# Substitutions in a nanobody against an Asp23/Gls24 family protein

A phenylalanine sits in a loop near the end of the target sequence, and the starting nanobody gathers several side chains around it. The target is an Asp23/Gls24 family envelope stress response protein from the Terrabacteria group, possibly a single domain of it. All structures and binding outcomes here are computed, not measured.

Target: MAEYIVVEKNNELGRIAVNKSVITSIVELSIQEVENAIVIPSTRLKKTTTAKVEKGELSVYIEMNLKFGANVNATCELVQNKVYENLQFMTGLKPKEIMITVVNFEN

Starting nanobody: QVQLVESGGGLVQPRGSLRLSCAASGFTVGDAVMSWYRQAPGKEREMVSTITAGEDKTNYSDSVKGRFTISRDNAKNTVYLHMNSLKPEDTAVYYCNAIYGTLFPWGQGTQVTVSS

Co-folded model of the target and the binder:
Amino acid sequence: MAEYIVVEKNNELGRIAVNKSVITSIVELSIQEVENAIVIPSTRLKKTTTAKVEKGELSVYIEMNLKFGANVNATCELVQNKVYENLQFMTGLKPKEIMITVVNFEN
Amino acid sequence: QVQLVESGGGLVQPRGSLRLSCAASGFTVGDAVMSWYRQAPGKEREMVSTITAGEDKTNYSDSVKGRFTISRDNAKNTVYLHMNSLKPEDTAVYYCNAIYGTLFPWGQGTQVTVSS
């Protein structure tokens, strides 16, 4: 099941779109780059990364775990920053909003 | 309005026991990741124990493992920290915390003092 986020609609050559799975991969890469942040993989039954585009503005919703004892606010801010940077550099998309939900703490 | 209120702290002798309570309002404790933290004088606040949303999967810091037990009573909307074999180094203000969606409420804290 392929879902796309349209990046450019009225190009002379056609449309440019980013597959939502690419956004998921970039988010997971970004989480892996942050100490104490832990990826929760998406499955067919549960999506841990959701991306929406409304009026050209991207919102990304992320569920992740943290290592037990991690500073919650600091770690979440680092993940937000890394996701923003990687999405912008890899896709040109500038997310308006990156919302993080911490689901659990792991050792 | 979400709120957490701790109680049950006090003065206890070494190897004694205490039960701390964290009463929640404005959300259901079973839907949140509930945690206990503590802060000793001159030290940073540290995580002591957590219990997951929905399931009773628990974690503990190494310093309290085997001595402390976190539990949840959904009917009373309350989380507990059962503290056994208390040591002077357990002396701290204990705080309850929740992660409920984007909300991260803290309680005001309850003092635990283990006499030496």
């Amino acid at each position: 099941m392929a879902e796309y986020i349209v990046v450019e609609k009225n190009n002379e050559l056609g449309r440019i779109a980013v597959n939502k799975s690419v956004i998921t991969s970039i988010v997971e890469l970004s989480i892996q780059e942050v100490e104490n942040a832990i990826v929760i993989p998406s499955t067919r039954l549960k999506k841990t990364t959701t991306a929406k585009v409304e009026k050209g503005e991207l919102s990304v919703y992320i569920e992740m775990n943290l290592k037990f004892g991690a500073n919650v606010n600091a770690t979440c801010e680092l993940v937000q920053n890394k996701v923003y940077e990687n999405l912008q550099f890899m896709t040109g998309l500038k997310p308006k909003e990156i919302m993080i939900t911490v689901v659990n703490f792991e050792n | 309005q979400v709120q957490l209120v701790e109680s049950g702290g006090g003065l206890v002798q070494p190897r004694g026991s205490l039960r701390l309570s964290c009463a929640a309002s404005g959300f259901t404790v079973g839907d949140a990741v509930m945690s206990w933290y503590r802060q000793a004088p001159g030290k940073e606040r540290e995580m002591v124990s957590t219990i997951t949303a929905g399931e009773d999967k628990t974690n503990y810091s190494d310093s309290v493992k085997g001595r402390f037990t976190i539990s949840r009573d959904n009917a009373k909307n309350t989380v507990y920290l059962h503290m056994n074999s208390l040591k002077p180094e357990d002396t701290a203000v204990y705080y309850c915390n929740a992660i409920y969606g984007t909300l991260f409420p803290w309680g005001q804290g309850t003092q635990v003092t283990v006499s030496s």

Numbering runs sequentially along each chain, with no antibody scheme. That phenylalanine is the target's Phe105, met by the binder's Val33, Met47, Thr50, Asn59 and Ile99. Each step is compared with the parent, the best design so far.

## Step 1: valine 33 to lysine, glycine 101 to alanine, phenylalanine 104 to asparagine

These substitutions together are predicted to weaken binding sharply, and no reliable complex emerges. In the parent, Val33 in CDR1 rests against the target's Phe105, while in CDR3, Gly101 grazes the target's Thr101 and Phe104 meets its Val72. Replacing greasy side chains with polar ones may be costly, but no single substitution can be blamed.

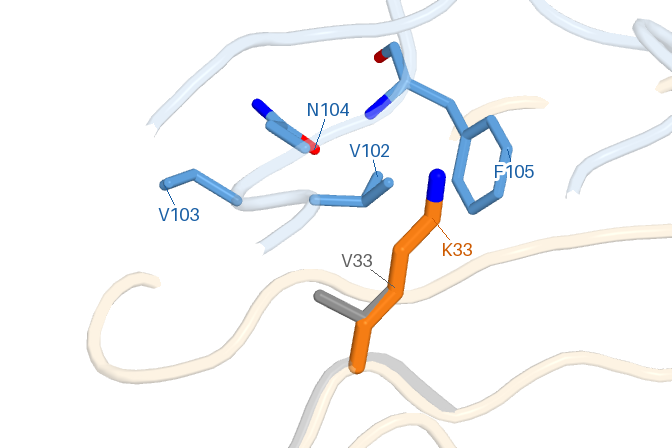
Valine 33 to lysine, laid onto the parent's pose beside target Val102 to Phe105, with the old side chain gray, the new one orange and target residues blue. Only one of the repeated predictions is pictured each time, with dashes for its possible hydrogen bonds; only those that persist from model to model count as bonds in the text.

## Step 2: serine 35 to glutamine

With this substitution, contact with the target should weaken greatly. Ser35 in CDR1 only brushes the target's Phe105, and the variant has no dependable pose. There is probably too little room for glutamine.

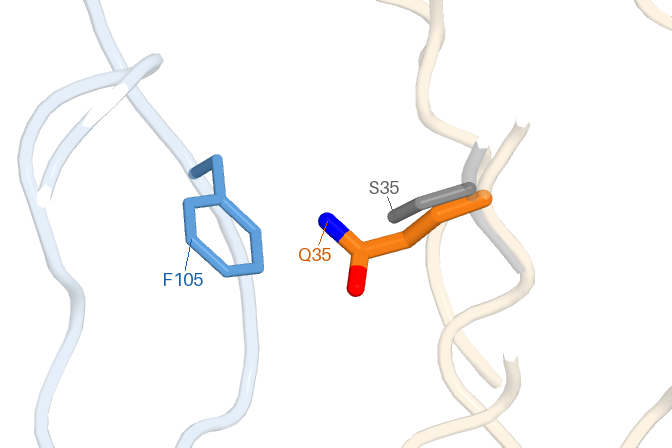
Serine 35 to glutamine beside target Phe105.

## Step 3: valine 33 to aspartate

The thing to know here is that predicted binding is far weaker. The model cannot place the binder with confidence. Aspartate is close to valine in size, so the likely trouble is burying a charge against the target's Phe105.

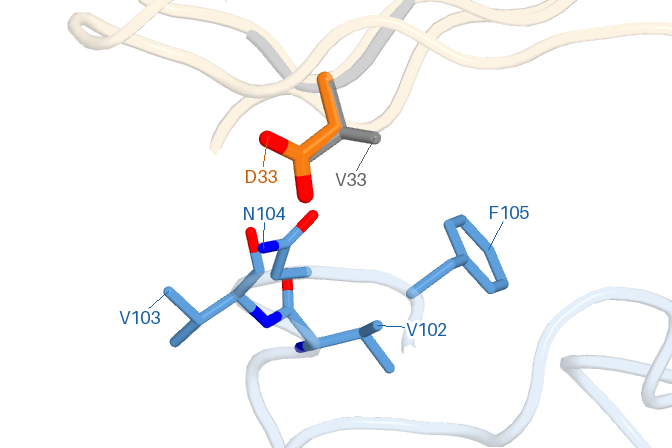
Valine 33 to aspartate, laid onto the parent's pose near target Val102 to Phe105.

## Step 4: lysine 57 to threonine

The computed verdict is neutral. Either side chain at this CDR2 position just grazes the target's Asn104, so the lysine's charge seems to add little. The parent stays.

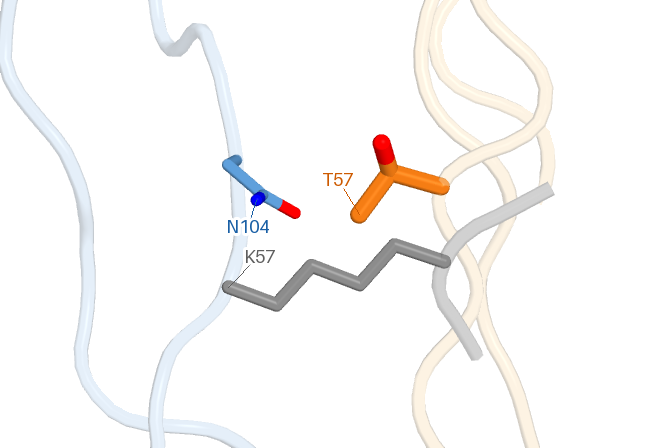
Lysine 57 to threonine near target Asn104.

## Step 5: valine 33 to isoleucine, lysine 57 to glycine, asparagine 59 to aspartate

In sum, this is a large predicted setback, with no trustworthy pose. The parent's Asn59 in CDR2 leans on the target's Phe68 and hydrogen bonds to its Asn107 and Phe105 backbone. Aspartate cannot donate such bonds, isoleucine adds bulk beside Phe105, and glycine loosens CDR2. Any of these could be responsible.

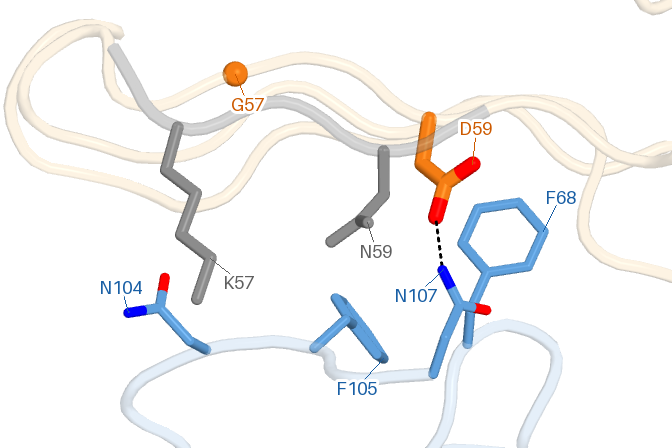
Asparagine 59 to aspartate and lysine 57 to glycine, with target Phe68, Asn104, Phe105 and Asn107.

## Step 6: threonine 52 to serine, alanine 53 to arginine, isoleucine 99 to valine

The predicted call is favorable, and this becomes the parent. In CDR2, Ser52 keeps threonine's contact with the target's Asn104. Where Ala53 had no steady partner, Arg53 forms a salt bridge with the target's Glu63, lies against Thr101 and Val103, and makes a backbone hydrogen bond with Val103.

In CDR3, Val99 keeps the target's Val102 and trades Phe105 for Val72. The binder's Val33 also gains the target's Val102 and Val103, and its Phe104 gains Asn73. The binder seems to sit closer, though the substitutions share the credit.

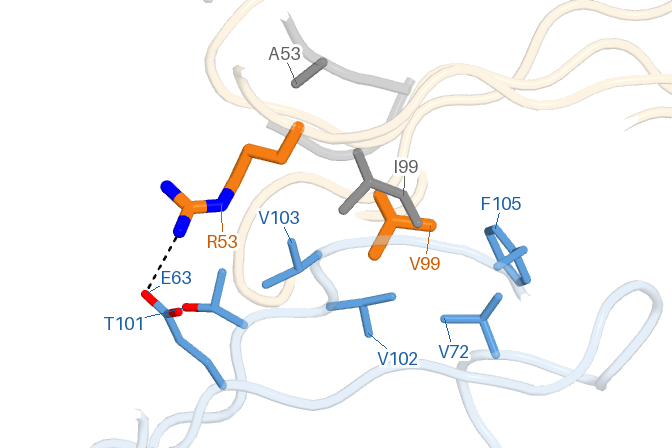
Isoleucine 99 to valine and alanine 53 to arginine, with target Glu63, Val72, Thr101, Val102, Val103 and Phe105.

## Step 7: valine 33 to alanine

This substitution is predicted to strengthen binding and is carried forward. Valine pressed against the target's Val102, Val103 and Phe105, whereas alanine touches them only lightly. Lighter contact does not itself explain a gain, but a smaller side chain may relieve crowding.

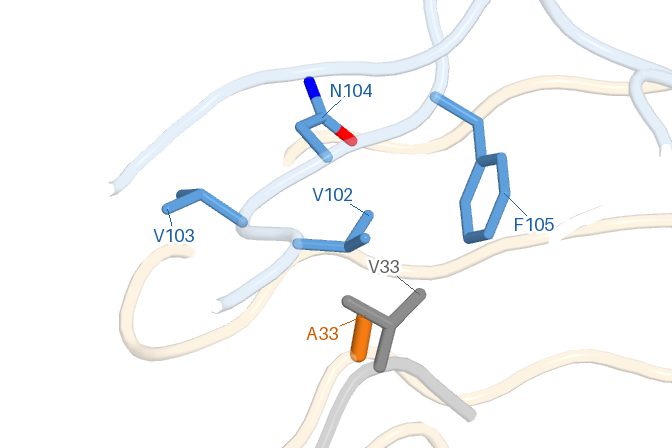
Valine 33 to alanine beside target Val102 to Phe105.

## Step 8: alanine 33 to methionine

With methionine here, binding should be much weaker. Alanine's light touch on the target's Val102, Val103 and Phe105 gives way to no credible complex. Even a flexible, hydrophobic side chain appears too big.

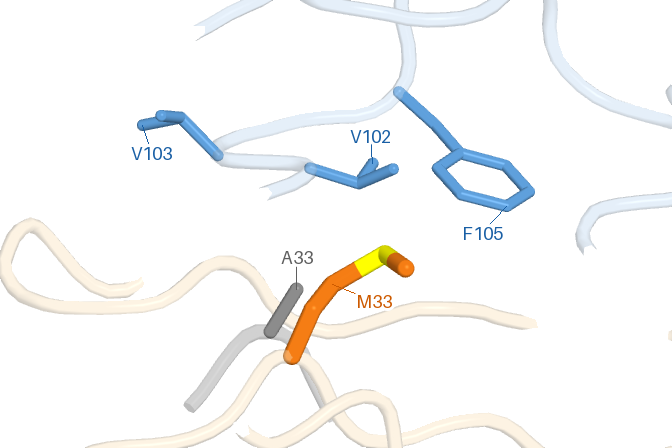
Alanine 33 to methionine beside target Val102, Val103 and Phe105.

## Step 9: serine 52 to asparagine

The main point is that the modelled interaction weakens. Asn52 keeps the target's Asn104 and adds a hydrogen bond to the Phe105 backbone, and the binder's Ala33 and Val99 gain contact with Phe105. But Arg53 loses its salt bridge to the target's Glu63 and shifts its backbone bond from Val103 to Asn104, while the binder's Phe104 leaves Asn73. The new bond seems to cost a better overall fit.

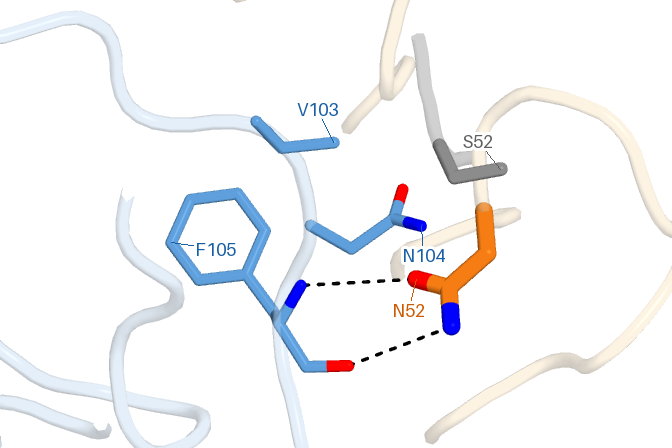
Serine 52 to asparagine beside target Val103, Asn104 and Phe105.

## Step 10: alanine 33 to leucine

The computed verdict is strongly destabilizing for binding. Leucine reaches the target's Asn104 and Phe105, but the binder's Ser52 loses Asn104, and Arg53 loses both the Glu63 salt bridge and the Val103 backbone bond. The extra bulk probably props CDR2 away from the target.

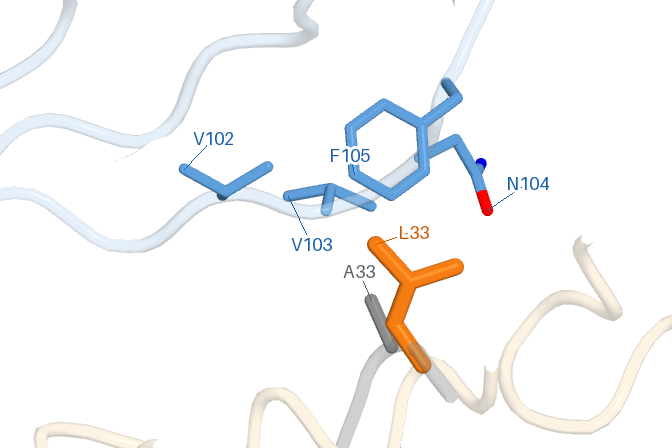
Alanine 33 to leucine beside target Val102 to Phe105.

## Step 11: glutamate 55 to glycine

Overall, this is a large predicted improvement, and it becomes the parent. Neither residue at this CDR2 position has steady contact with the target. Elsewhere, the binder's Ala33 settles against the target's Val102 and Val103 and forms a backbone hydrogen bond with Val102, while the binder's Phe104 leaves Val72. Glycine may allow a better turn in the loop, or losing the charge may help; the contacts do not settle which.

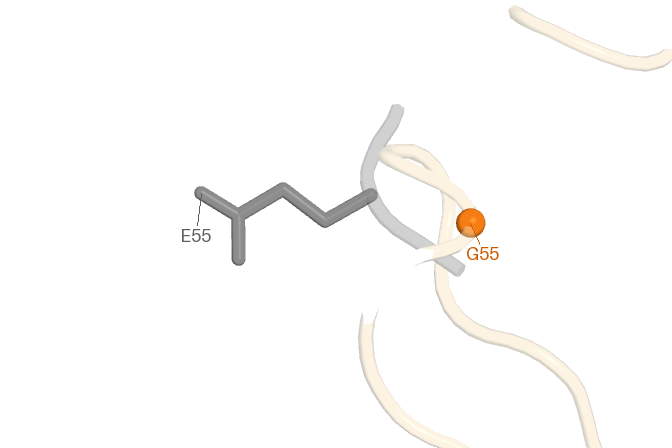
Glutamate 55 to glycine, with the old binder laid onto the new pose and no target residue close enough to draw.

## Step 12: asparagine 97 to tyrosine

The predicted call is strongly unfavorable. At the base of CDR3, tyrosine presses on the target's Val72, which asparagine only skimmed. However, the binder's Phe104 loses its backbone bond to the target's Asn73 and its contact with Glu77, and Ser35 loses Phe105. The ring likely wedges the binder off the target's helix.

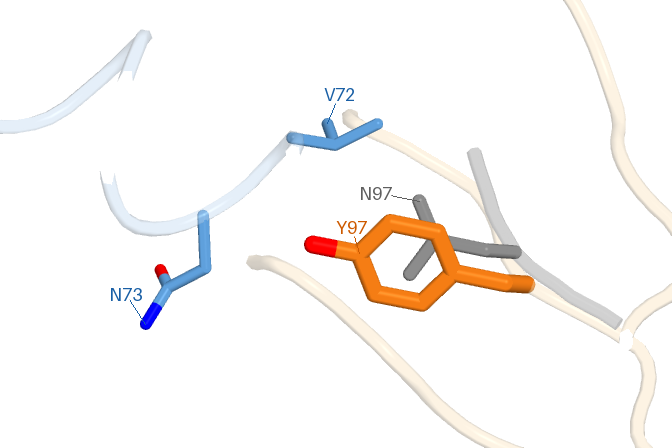
Asparagine 97 to tyrosine near target Val72 and Asn73.

## Step 13: asparagine 59 to serine

This substitution is predicted to leave binding about the same, so the parent stays. Serine still touches the target's Phe68 but drops the hydrogen bonds to Asn107 and the Phe105 backbone. Those bonds apparently add little, perhaps because water can replace them.

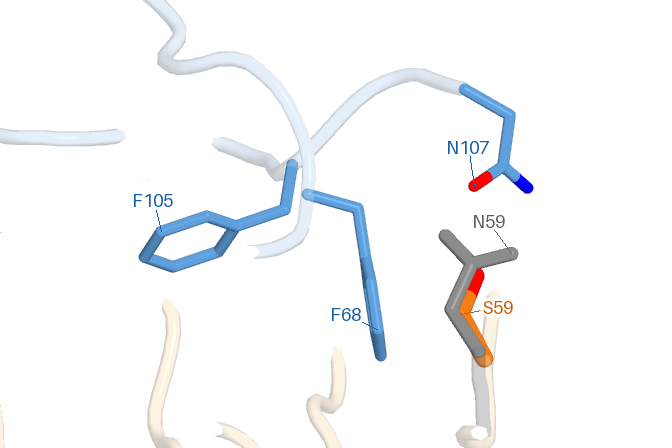
Asparagine 59 to serine with target Phe68, Phe105 and Asn107.

## Step 14: alanine 32 to isoleucine, threonine 50 to phenylalanine, arginine 53 to methionine

With these applied, binding should fall off steeply, and no convincing pose is found. In the parent, Ala32 in CDR1 skims the target's Thr101 and Val102, Thr50 in CDR2 fits against Phe68 and Phe105, and Arg53 pairs with Glu63. Crowding at 32 or 50 is plausible, but the effects cannot be separated.

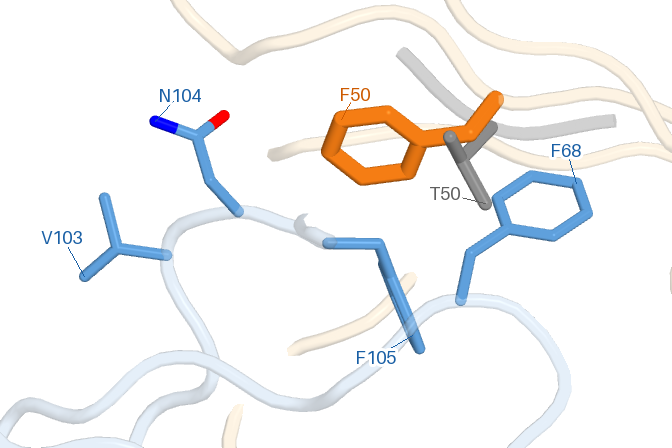
Threonine 50 to phenylalanine with target Phe68, Val103, Asn104 and Phe105.

## Step 15: threonine 102 to leucine

What matters here is that predicted binding hardly moves, and the parent stays. Thr102 in CDR3 touches the target's Met99 and bonds through its backbone to Gln80, whereas leucine merely grazes Ile100. The binder's Ser35 also loses Phe105, and its Phe104 loses Cys76 and the bond to Asn73. The contacts do not explain why this costs so little.

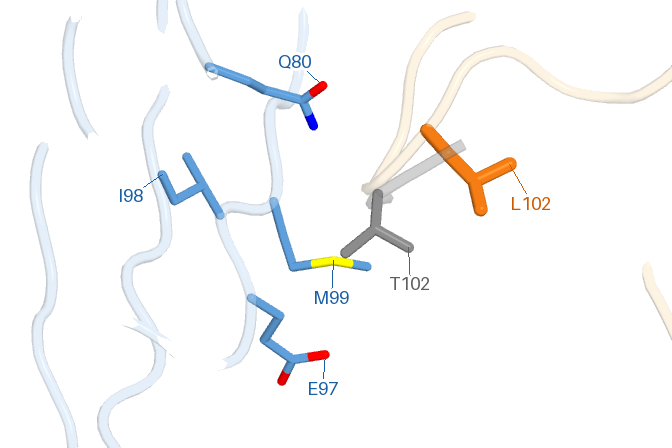
Threonine 102 to leucine near target Gln80, Glu97, Ile98 and Met99.

## Step 16: threonine 102 to asparagine

The computed verdict is neutral, and threonine is kept. Asparagine preserves both the contact with the target's Met99 and the backbone bond to Gln80. Taken with leucine, this suggests a tolerant position.

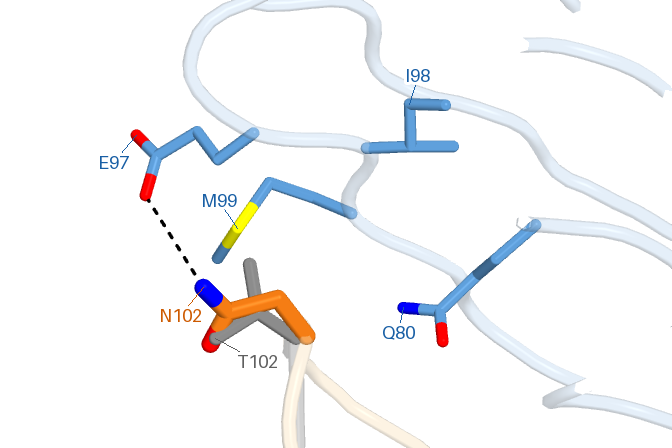
Threonine 102 to asparagine near target Gln80, Glu97, Ile98 and Met99.

## Step 17: arginine 53 to alanine

On balance, this is a neutral change in the prediction, and arginine is kept. Alanine gives up the salt bridge with the target's Glu63 but also removes a positive charge near its Lys46, which may offset the loss. The contact and backbone bond with Val103 survive, and the binder's Ala33 gains Asn104. In this parent, the salt bridge looks dispensable.

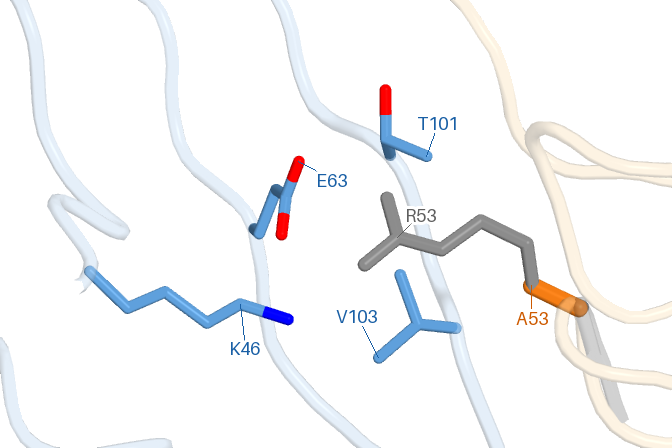
Arginine 53 to alanine with target Lys46, Glu63, Thr101 and Val103.

## Step 18: serine 52 to glutamine

The predicted call is strongly unfavorable. Like asparagine, glutamine keeps the target's Asn104 and bonds to the Phe105 backbone. The pose shifts, with new binder contacts from Arg53 to Asn104, Val99 to Phe105 and Phe104 to Val72. Meanwhile Ala33 loses the target's Val102 and Val103, including its backbone bond. The longer amide seems to pull the binder out of register.

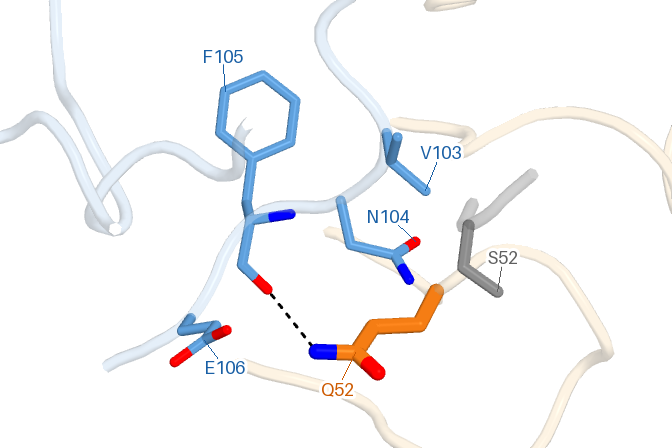
Serine 52 to glutamine beside target Val103 to Glu106.

## What this target wants

The best design is the one from step 11, with a confidently modelled interface and predicted binding far better than the start. It carries valine 33 to alanine, threonine 52 to serine, alanine 53 to arginine, glutamate 55 to glycine and isoleucine 99 to valine.

Final nanobody: QVQLVESGGGLVQPRGSLRLSCAASGFTVGDAAMSWYRQAPGKEREMVSTISRGGDKTNYSDSVKGRFTISRDNAKNTVYLHMNSLKPEDTAVYYCNAVYGTLFPWGQGTQVTVSS

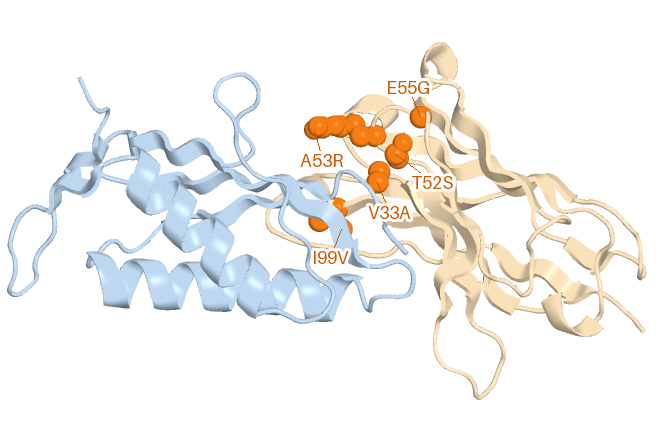
The final complex, with the target pale blue, the binder pale orange and side chains that differ from the start as orange spheres.

The predictions favor a close backbone fit along the target's Ile100 to Val103. The binder's Tyr100 and Gly101 make backbone bonds with the target's Ile100, Ala33 and Val99 with Val102, and Arg53 with Val103. The binder's Met47 and Thr50 cover the target's Phe68 and Phe105, while its Phe104 and Trp106 lie along the helix bearing Asn73, though none of these four is varied alone.

The favored side chains are small: alanine at binder position 33, serine at 35 and 52, and glycine at 55. Positions 53, 57, 59 and 102 tolerate the single substitutions tried. The models disfavor bulk or negative charge at 33, glutamine at 35, amides at 52 and tyrosine at 97. Above all, they disfavor a new local contact that displaces the binder from the target's strand or helix.